# Editing a helical minibinder against a DUF4142 protein

A proline sits within one of the helices of this binding site, an unusual place for a residue that cannot donate a backbone hydrogen bond. It belongs to the target, a DUF4142 domain-containing protein from an unclassified Dysgonomonas. All structures and outcomes here come from computed predictions, not from measurements of binding.

Target sequence: MKNFLTILSCVILFSCNSQNKVNPEESLTLAYSSALQEQVTLSNKIQQAIAKGDFASFKSDVDTASVRLDRELSKINDLSVPAELNNYKSSAQEAITAFKNMTEIGNQFTQLTVNSTEQEYNDLITSFNELTSSKIPEAIEKVNGQKEKLIK

Starting binder sequence: EILTFKEILKQNLKLLNENTDIQLDQQERFFKSDSDDEEESEETEEILKSVKEMNEETKEAIEEALEELDQ

Folding the sequences together gives this model.
């Protein structure tokens, strides 16, 4: 005879997640690598759209990047890590959060119209350049520095 | 000094190229960091090739835009 308490107990006992064959450092690296590749792809698409003055099909690219960055950030947020990985995890979280700021700027570009002023256009390009010249490279450098400390 | 919209756009486009190069260097450091595993090395080479190709396409687009602004 099947017992509801027995079923519940089995679920609780197996809630100690199946051991991931990949250690926490590899899990962080894989999730961050995926996010970095999304950031590279989106950044190049925005720069090409700026160069061509054409944002007509750009929103799908922004929405896709936003979803994928959220997914990778969630993986990292849910990852329990030993204390020696805390700074690596924190730097990866900060970097992916900075990458999500690029999706917000990308979305603002998709809202430009033929009636948008030259000032509005240049202000967005300036905001993009500020993000890609300071916040994003600073965040990526912090991740790289933390990863290199783990190898040495 | 008074800068036109065109001159401001040119300055921004040149900065885009510079930022693309900085990002490529940082991306290469991350993807190359200490993979001695030959399988990871092959995946890393594919990623770096894709990143480099995207950067070259982007730089070409920006250079074309700069040339058009000079006309």

The binder has 71 residues and meets the target with two helices. Its first helix runs from the target's Glu118 and Asn122, past Asn129 and that proline, Pro137, to Tyr32 and Lys147. Its second follows the target from Gln37 to Ala51. Each variant makes one edit to the working design, the best design so far, and is compared with it.

1. A61F, in the second helix, ranks about level with the starting design. The binder's Ala61 only grazes the target's Ala51 and Lys52, whereas the phenylalanine ring lies against Gln48 and Lys52. Both are flexible polar residues, which may offer a ring little real burial. The starting design remains the working design.

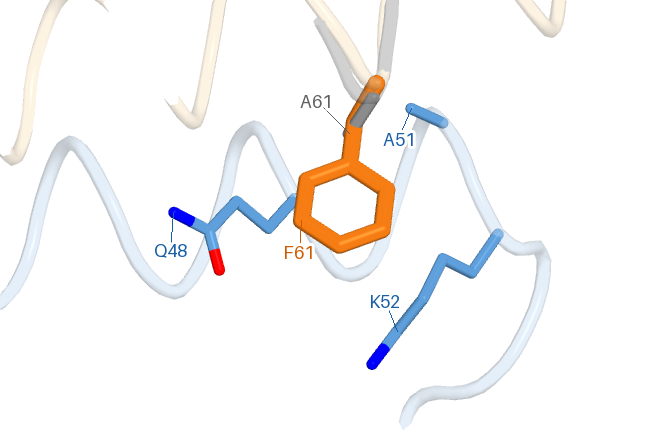
A61F beside target Gln48, Ala51 and Lys52, with the old side chain in gray, the new one in orange and the target's residues in blue. Each close-up shows one of several predicted models, with close polar atoms joined by dashes; the description keeps to bonds found in a majority of the models.

2. L15I, in the first helix, leaves predicted affinity essentially unchanged. Isoleucine settles against the target's Asn129, which leucine hardly reaches, and the binder's Asn19 gains a hydrogen bond to target Ser133. These additions do not move the ranking, and Leu15 stays.

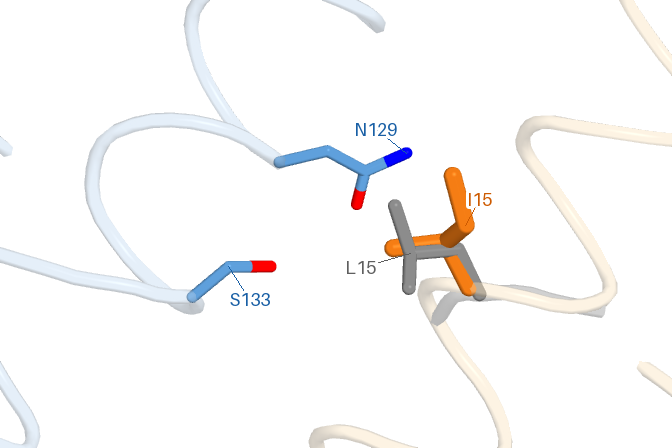
L15I with target Asn129 and Ser133.

3. With E57Q, the design ranks much as before. Glutamate and glutamine alike make only glancing contact with the target's Gln48 from this spot on the second helix. Removing a negative charge at the margin of the interface seems to matter little, and the edit is dropped.

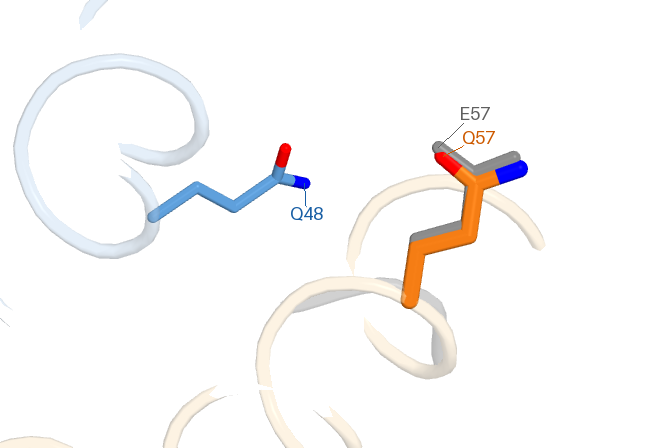
E57Q next to target Gln48.

4. D34L is expected to enhance affinity. Asp34, in the binder's first helix, has no stable contact with the target, while leucine brushes the target's Thr29, Ser33 and Lys147. The binder's own Ser33 also gains a backbone hydrogen bond to Lys147. Because the leucine's contacts are so light, the benefit may be indirect: leucine favors a helix more than aspartate does and could steady this stretch against the target. D34L enters the working design.

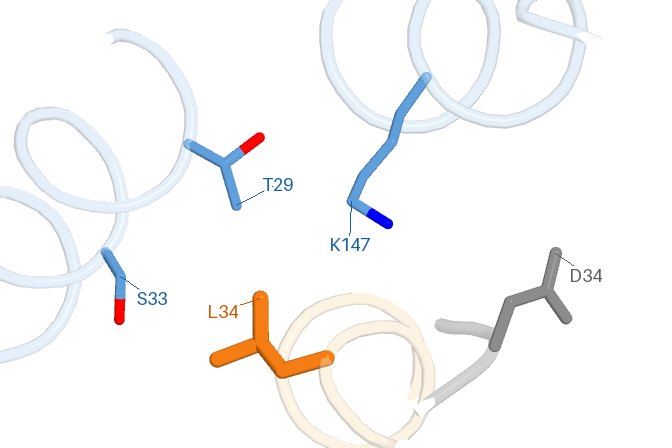
D34L near target Thr29, Ser33 and Lys147, with the old binder laid onto the new pose.

5. N19K makes no appreciable difference to the ranking. Midway along the first helix, Asn19 hydrogen-bonds to the target's Asn129 and Thr132 and rests on its Ser133. Lysine keeps only the Ser133 contact, and the binder's Thr58 stops leaning on target Gln48. The lost hydrogen bonds may be worth little on balance, since polar groups can bond to water instead. Asn19 is retained.

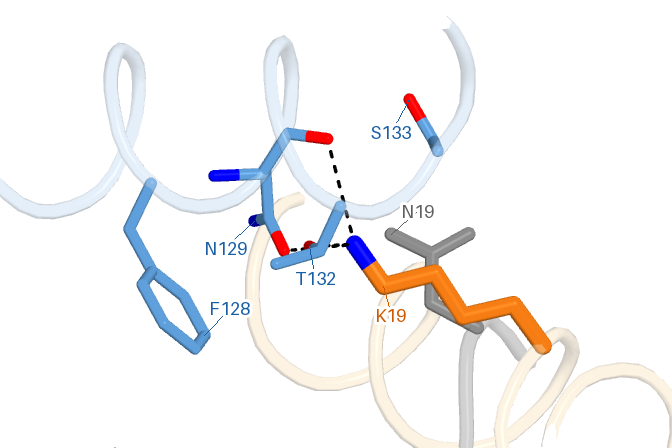
N19K among target Phe128, Asn129, Thr132 and Ser133.

6. F30L ranks far lower than the working design. The ring of Phe30, on the first helix, nestles among the target's Tyr32, Ser33, Leu36 and Lys147. Leucine keeps Tyr32 and Leu36 but trades the others for Ile140 and Asn144. Its binder neighbors suffer too: Gln26 and Ser33 lose their backbone hydrogen bonds to target Asn144 and Lys147, and Arg29 loses its salt bridge to target Glu148. A new hydrogen bond from binder Asn55 to target Asn44 does not compensate. The broad ring probably seats this whole segment in a way that leucine cannot, and Phe30 stays.

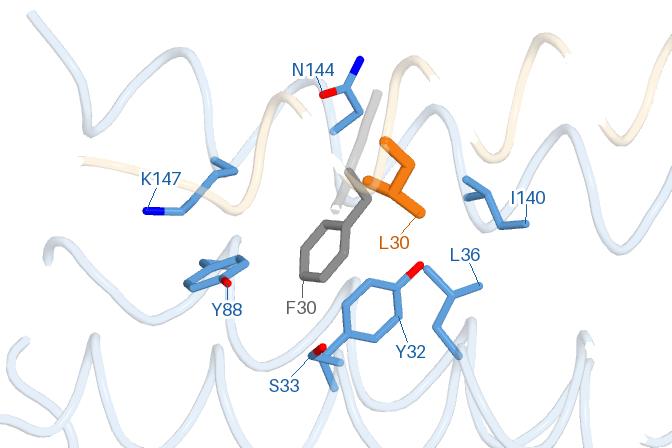
F30L surrounded by target Tyr32, Ser33, Leu36, Tyr88, Ile140, Asn144 and Lys147.

7. Predicted affinity holds steady with M54L. On the second helix, methionine lies against the target's Thr41 and Asn44, and leucine against its Phe4, Val40 and Asn44. One medium-sized hydrophobic side chain appears to serve as well as the other, so the working design keeps Met54.

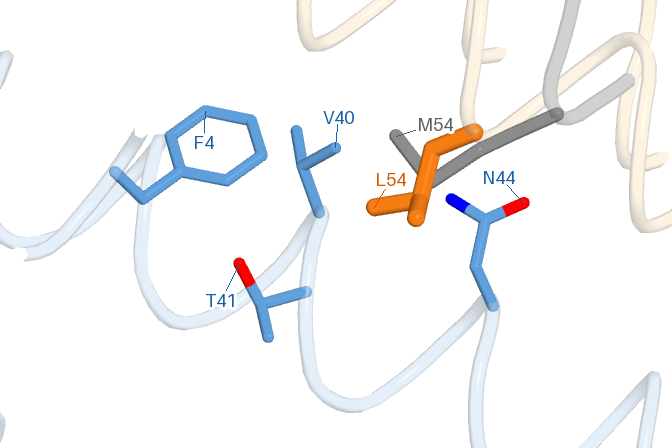
M54L with target Phe4, Val40, Thr41 and Asn44.

8. E57R ranks neither clearly higher nor lower. Despite its length, arginine just skims the target's Gln48, as glutamate does. Negative, neutral and positive side chains have now fared alike at binder position 57, which suggests that the target scarcely senses its charge. Glu57 remains.

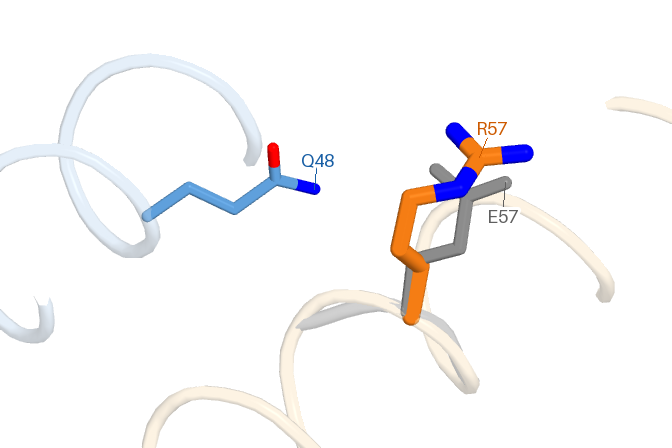
E57R beside target Gln48.

9. F31N is expected to leave affinity about where it is. Phe31, on the first helix, covers the target's Leu36 and Gln37, whereas asparagine finds no lasting partner. Nearby, binder Gln23 takes over from Gln27 against target Val40, and binder Arg29 settles against target Asn144 and Glu148. The target's Lys147 loses its contact with Phe30 and a hydrogen bond with the binder's Ser33. The gains may offset the losses, or this ring may simply contribute less than its neighbor. The edit is not kept.

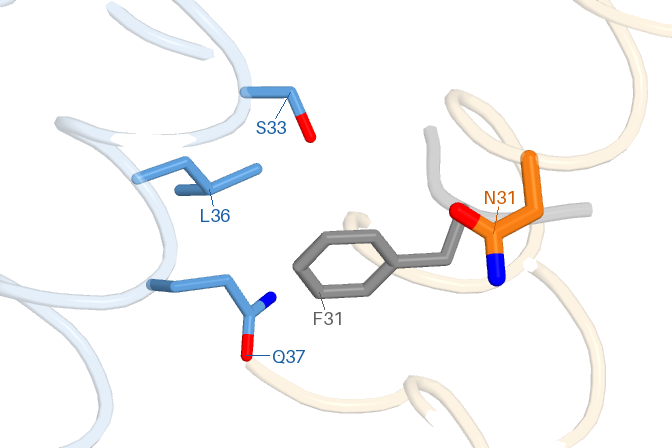
F31N near target Ser33, Leu36 and Gln37.

10. L34F is expected to reduce affinity. Phenylalanine presses on the target's Thr29, replacing leucine's faint contacts with target Thr29, Ser33 and Lys147, and binder Asn55 gains a hydrogen bond to target Asn44. These contacts do not explain the decline. The rigid ring may be harder to accommodate here, and the working design keeps Leu34.

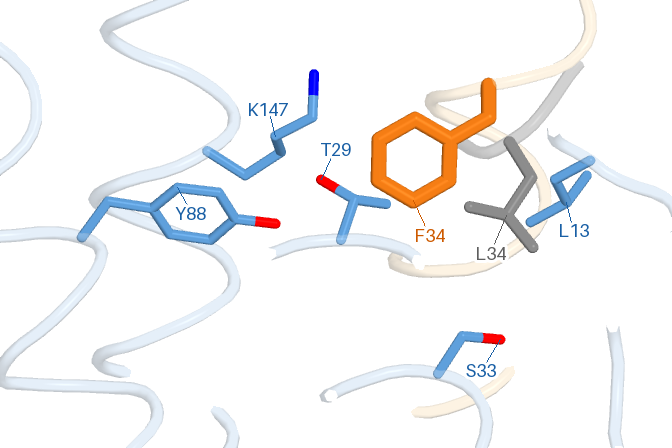
L34F with target Leu13, Thr29, Ser33, Tyr88 and Lys147.

11. With L13R, the design ranks much lower. The binder's Leu13, on the first helix, sits just within reach of the target's Ile50 and Ala51, and arginine holds no steady contact at all. Binder Asn12 loses its backbone hydrogen bond to target Asn129, while binder Phe5 and Leu16 come away from Glu118 and Ile50. New contacts from binder Phe5, Leu9 and Ile22 to target Gly53, Ala51 and Pro137 do not make up for this. A long, charged side chain beside a nonpolar patch plausibly disturbs how the helix sits. Leu13 stays.

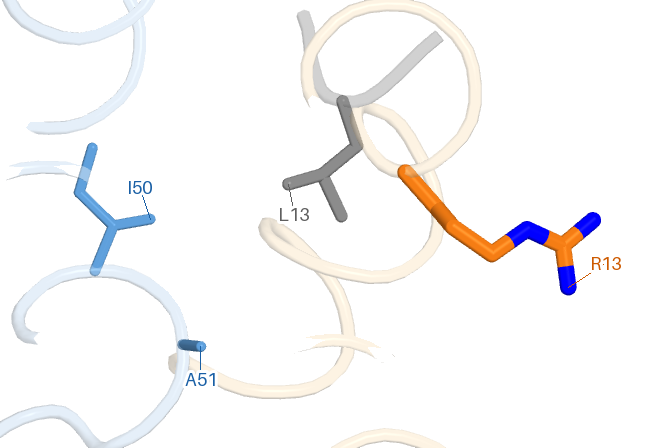
L13R opposite target Ile50 and Ala51.

12. I8L has no notable effect on predicted affinity. Early in the first helix, either isomer rests on the target's Asn122. That contact seems indifferent to where the side chain branches, and Ile8 is retained.

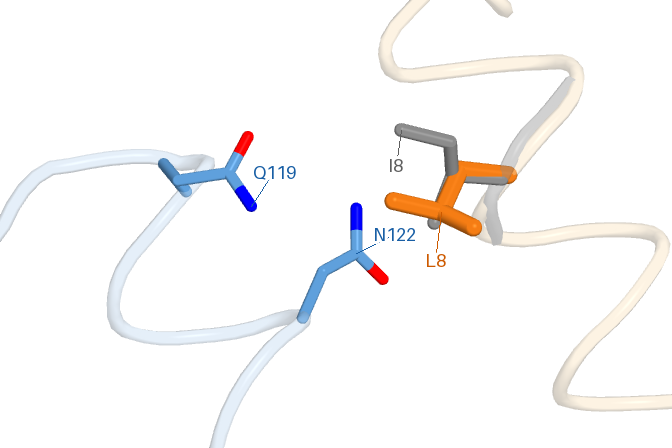
I8L alongside target Gln119 and Asn122.

13. F5Y ranks on a par with the working design. Near the start of the binder, both rings lie against the target's Glu118, Tyr121 and Asn122, and the tyrosine variant adds a backbone hydrogen bond to Asn122. The hydroxyl appears to be tolerated without adding much, so Phe5 remains.

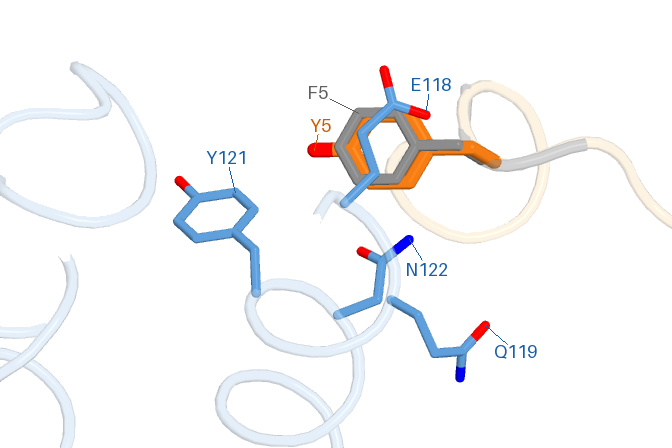
F5Y with target Glu118, Gln119, Tyr121 and Asn122.

14. Q26V ranks higher. Gln26, on the first helix, lies over the target's Pro137 and Ile140 and hydrogen-bonds to Glu141 and to the backbone of Pro137. Valine gives up those bonds but keeps the nonpolar contacts and the backbone hydrogen bond to target Asn144. Elsewhere, binder Leu16 gains a backbone hydrogen bond to target Asn129, and binder Ile22 and Arg29 meet Pro137 and Asn144, although Met54 leaves target Thr41. Proline and isoleucine present a hydrocarbon surface, and a compact nonpolar side chain probably suits it better and lets the helix settle. Q26V joins D34L in the working design.

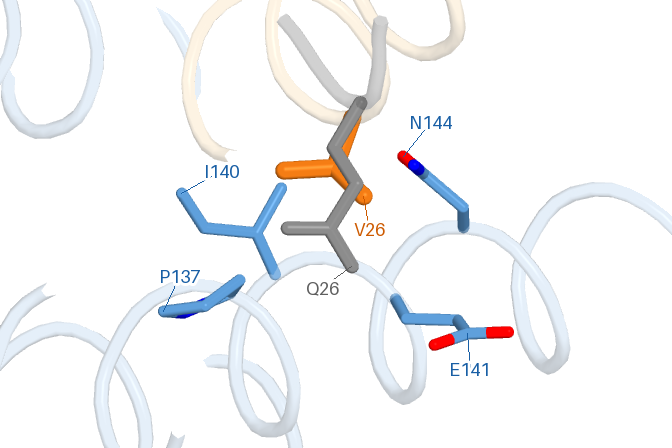
Q26V facing target Pro137, Ile140, Glu141 and Asn144.

15. Q27M, one residue along, is expected to reduce affinity. Gln27 hydrogen-bonds to the target's Gln39 and touches Val40. Methionine loses that bond and spreads over target Leu36, Gln37 and Val40. Binder Thr20 gains a hydrogen bond to target Gln47, and binder Val26 and Phe31 pick up contacts with target Glu141 and Ser33. However, the binder's Leu16 and Ser33 lose their hydrogen bonds to target Asn129 and Lys147. The extra nonpolar contact seems to come at the cost of alignment along the helix. Gln27 is kept.

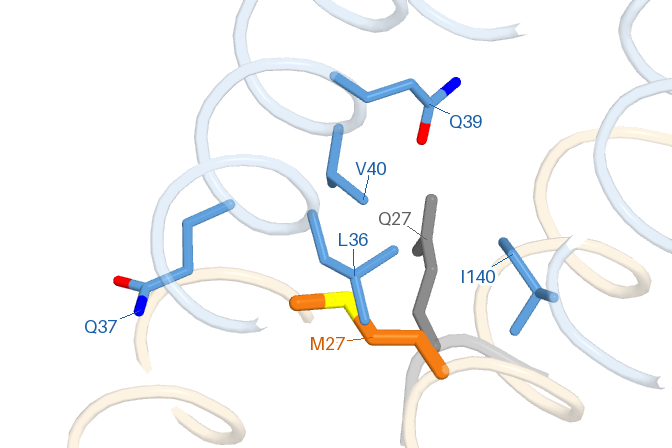
Q27M among target Leu36, Gln37, Gln39, Val40 and Ile140.

16. The ranking hardly moves with M54Q. In the current working design, Met54 touches the target's Val40 and Asn44, while glutamine reaches only Asn44. Since leucine and glutamine each match methionine, neither exact shape nor hydrophobicity looks critical here. Met54 stays.

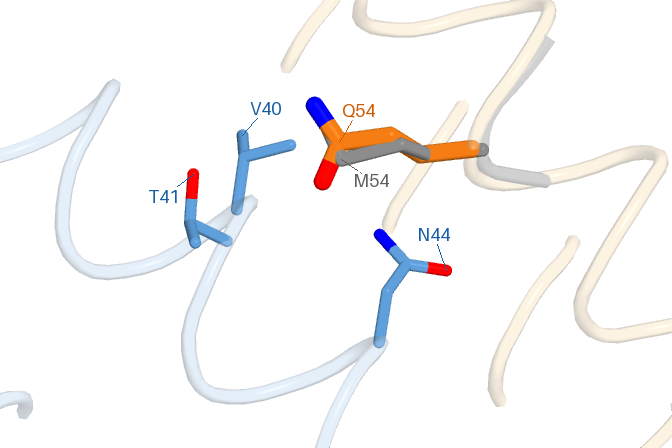
M54Q beside target Val40, Thr41 and Asn44.

17. N12Y is expected to reduce affinity sharply. On the first helix, Asn12 rests on the target's Ile125, hydrogen-bonds to Thr126 and the backbone of Asn122, and makes a backbone hydrogen bond to Asn129. With tyrosine the binder shifts on the target, and the new side chain instead bonds to target Gln39 and lies against Met102, Thr132 and Ile136. Binder Ile8 loses target Asn122, and binder Leu16 loses Gln47 and its bond to Asn129. The ring is probably too large for the place asparagine occupies, and the edit is discarded.

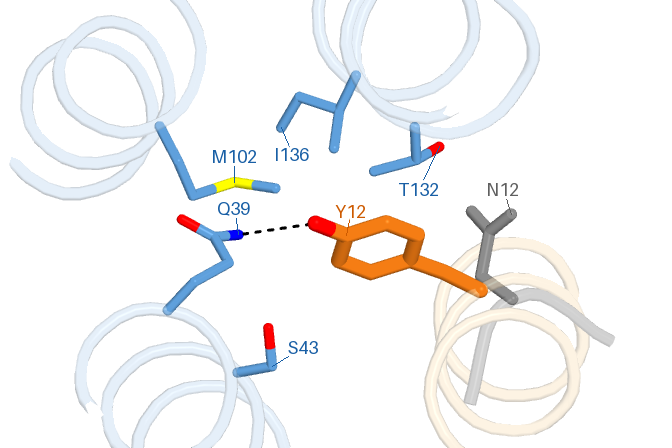
N12Y with target Gln39, Ser43, Met102, Thr132 and Ile136, and the old binder laid onto the new pose.

The best design overall is Q26V/D34L. It ranks far higher than the starting design, and its interface is predicted with confidence.

Final binder sequence: EILTFKEILKQNLKLLNENTDIQLDVQERFFKSLSDDEEESEETEEILKSVKEMNEETKEAIEEALEELDQ

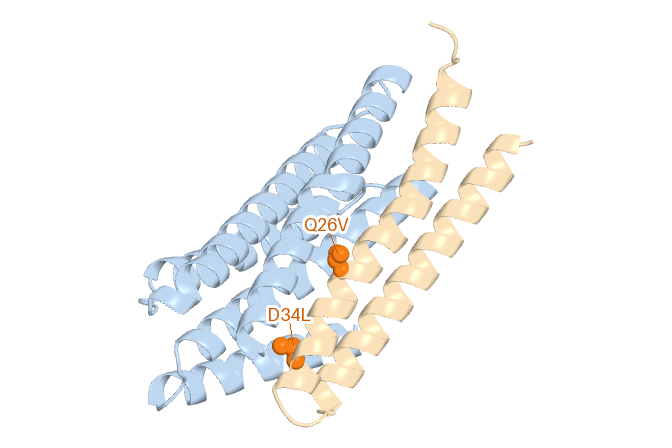
The whole final complex, with the target in pale blue, the binder in pale orange and the side chains changed by Q26V/D34L as orange spheres.

The predictions favor a binder whose first helix is well seated along its length, and every edit that moves the ranking lies on that helix. At position 30 they prefer phenylalanine to leucine, among the target's Tyr32, Leu36 and Lys147. At 26 they favor compact, nonpolar valine against target Pro137 and Ile140, and at 34 leucine over either aspartate or phenylalanine. Polar side chains are preferred at binder positions 12 and 27, where asparagine bonds to target Asn122 and Thr126 and glutamine to target Gln39. Position 13 does much better with leucine than with arginine, light as its contact is.

The second helix adds modelled contacts through Ile47, Val51, Thr58 and Ala65, although no variant tests them, nor Leu16, Gln23 or Arg29 on the first. Binder positions 5, 8, 15, 19, 31, 54, 57 and 61 accept the replacements tried without predicted gain. What the predictions disfavor is a bulky ring at 12 or 34, a long charged side chain at 13, methionine at 27 and loss of the ring at 30. Each of those edits makes new contacts and still ranks lower, so an edit is best judged by how the whole helix sits afterwards, including its backbone hydrogen bonds to the target's Asn129, Asn144 and Lys147.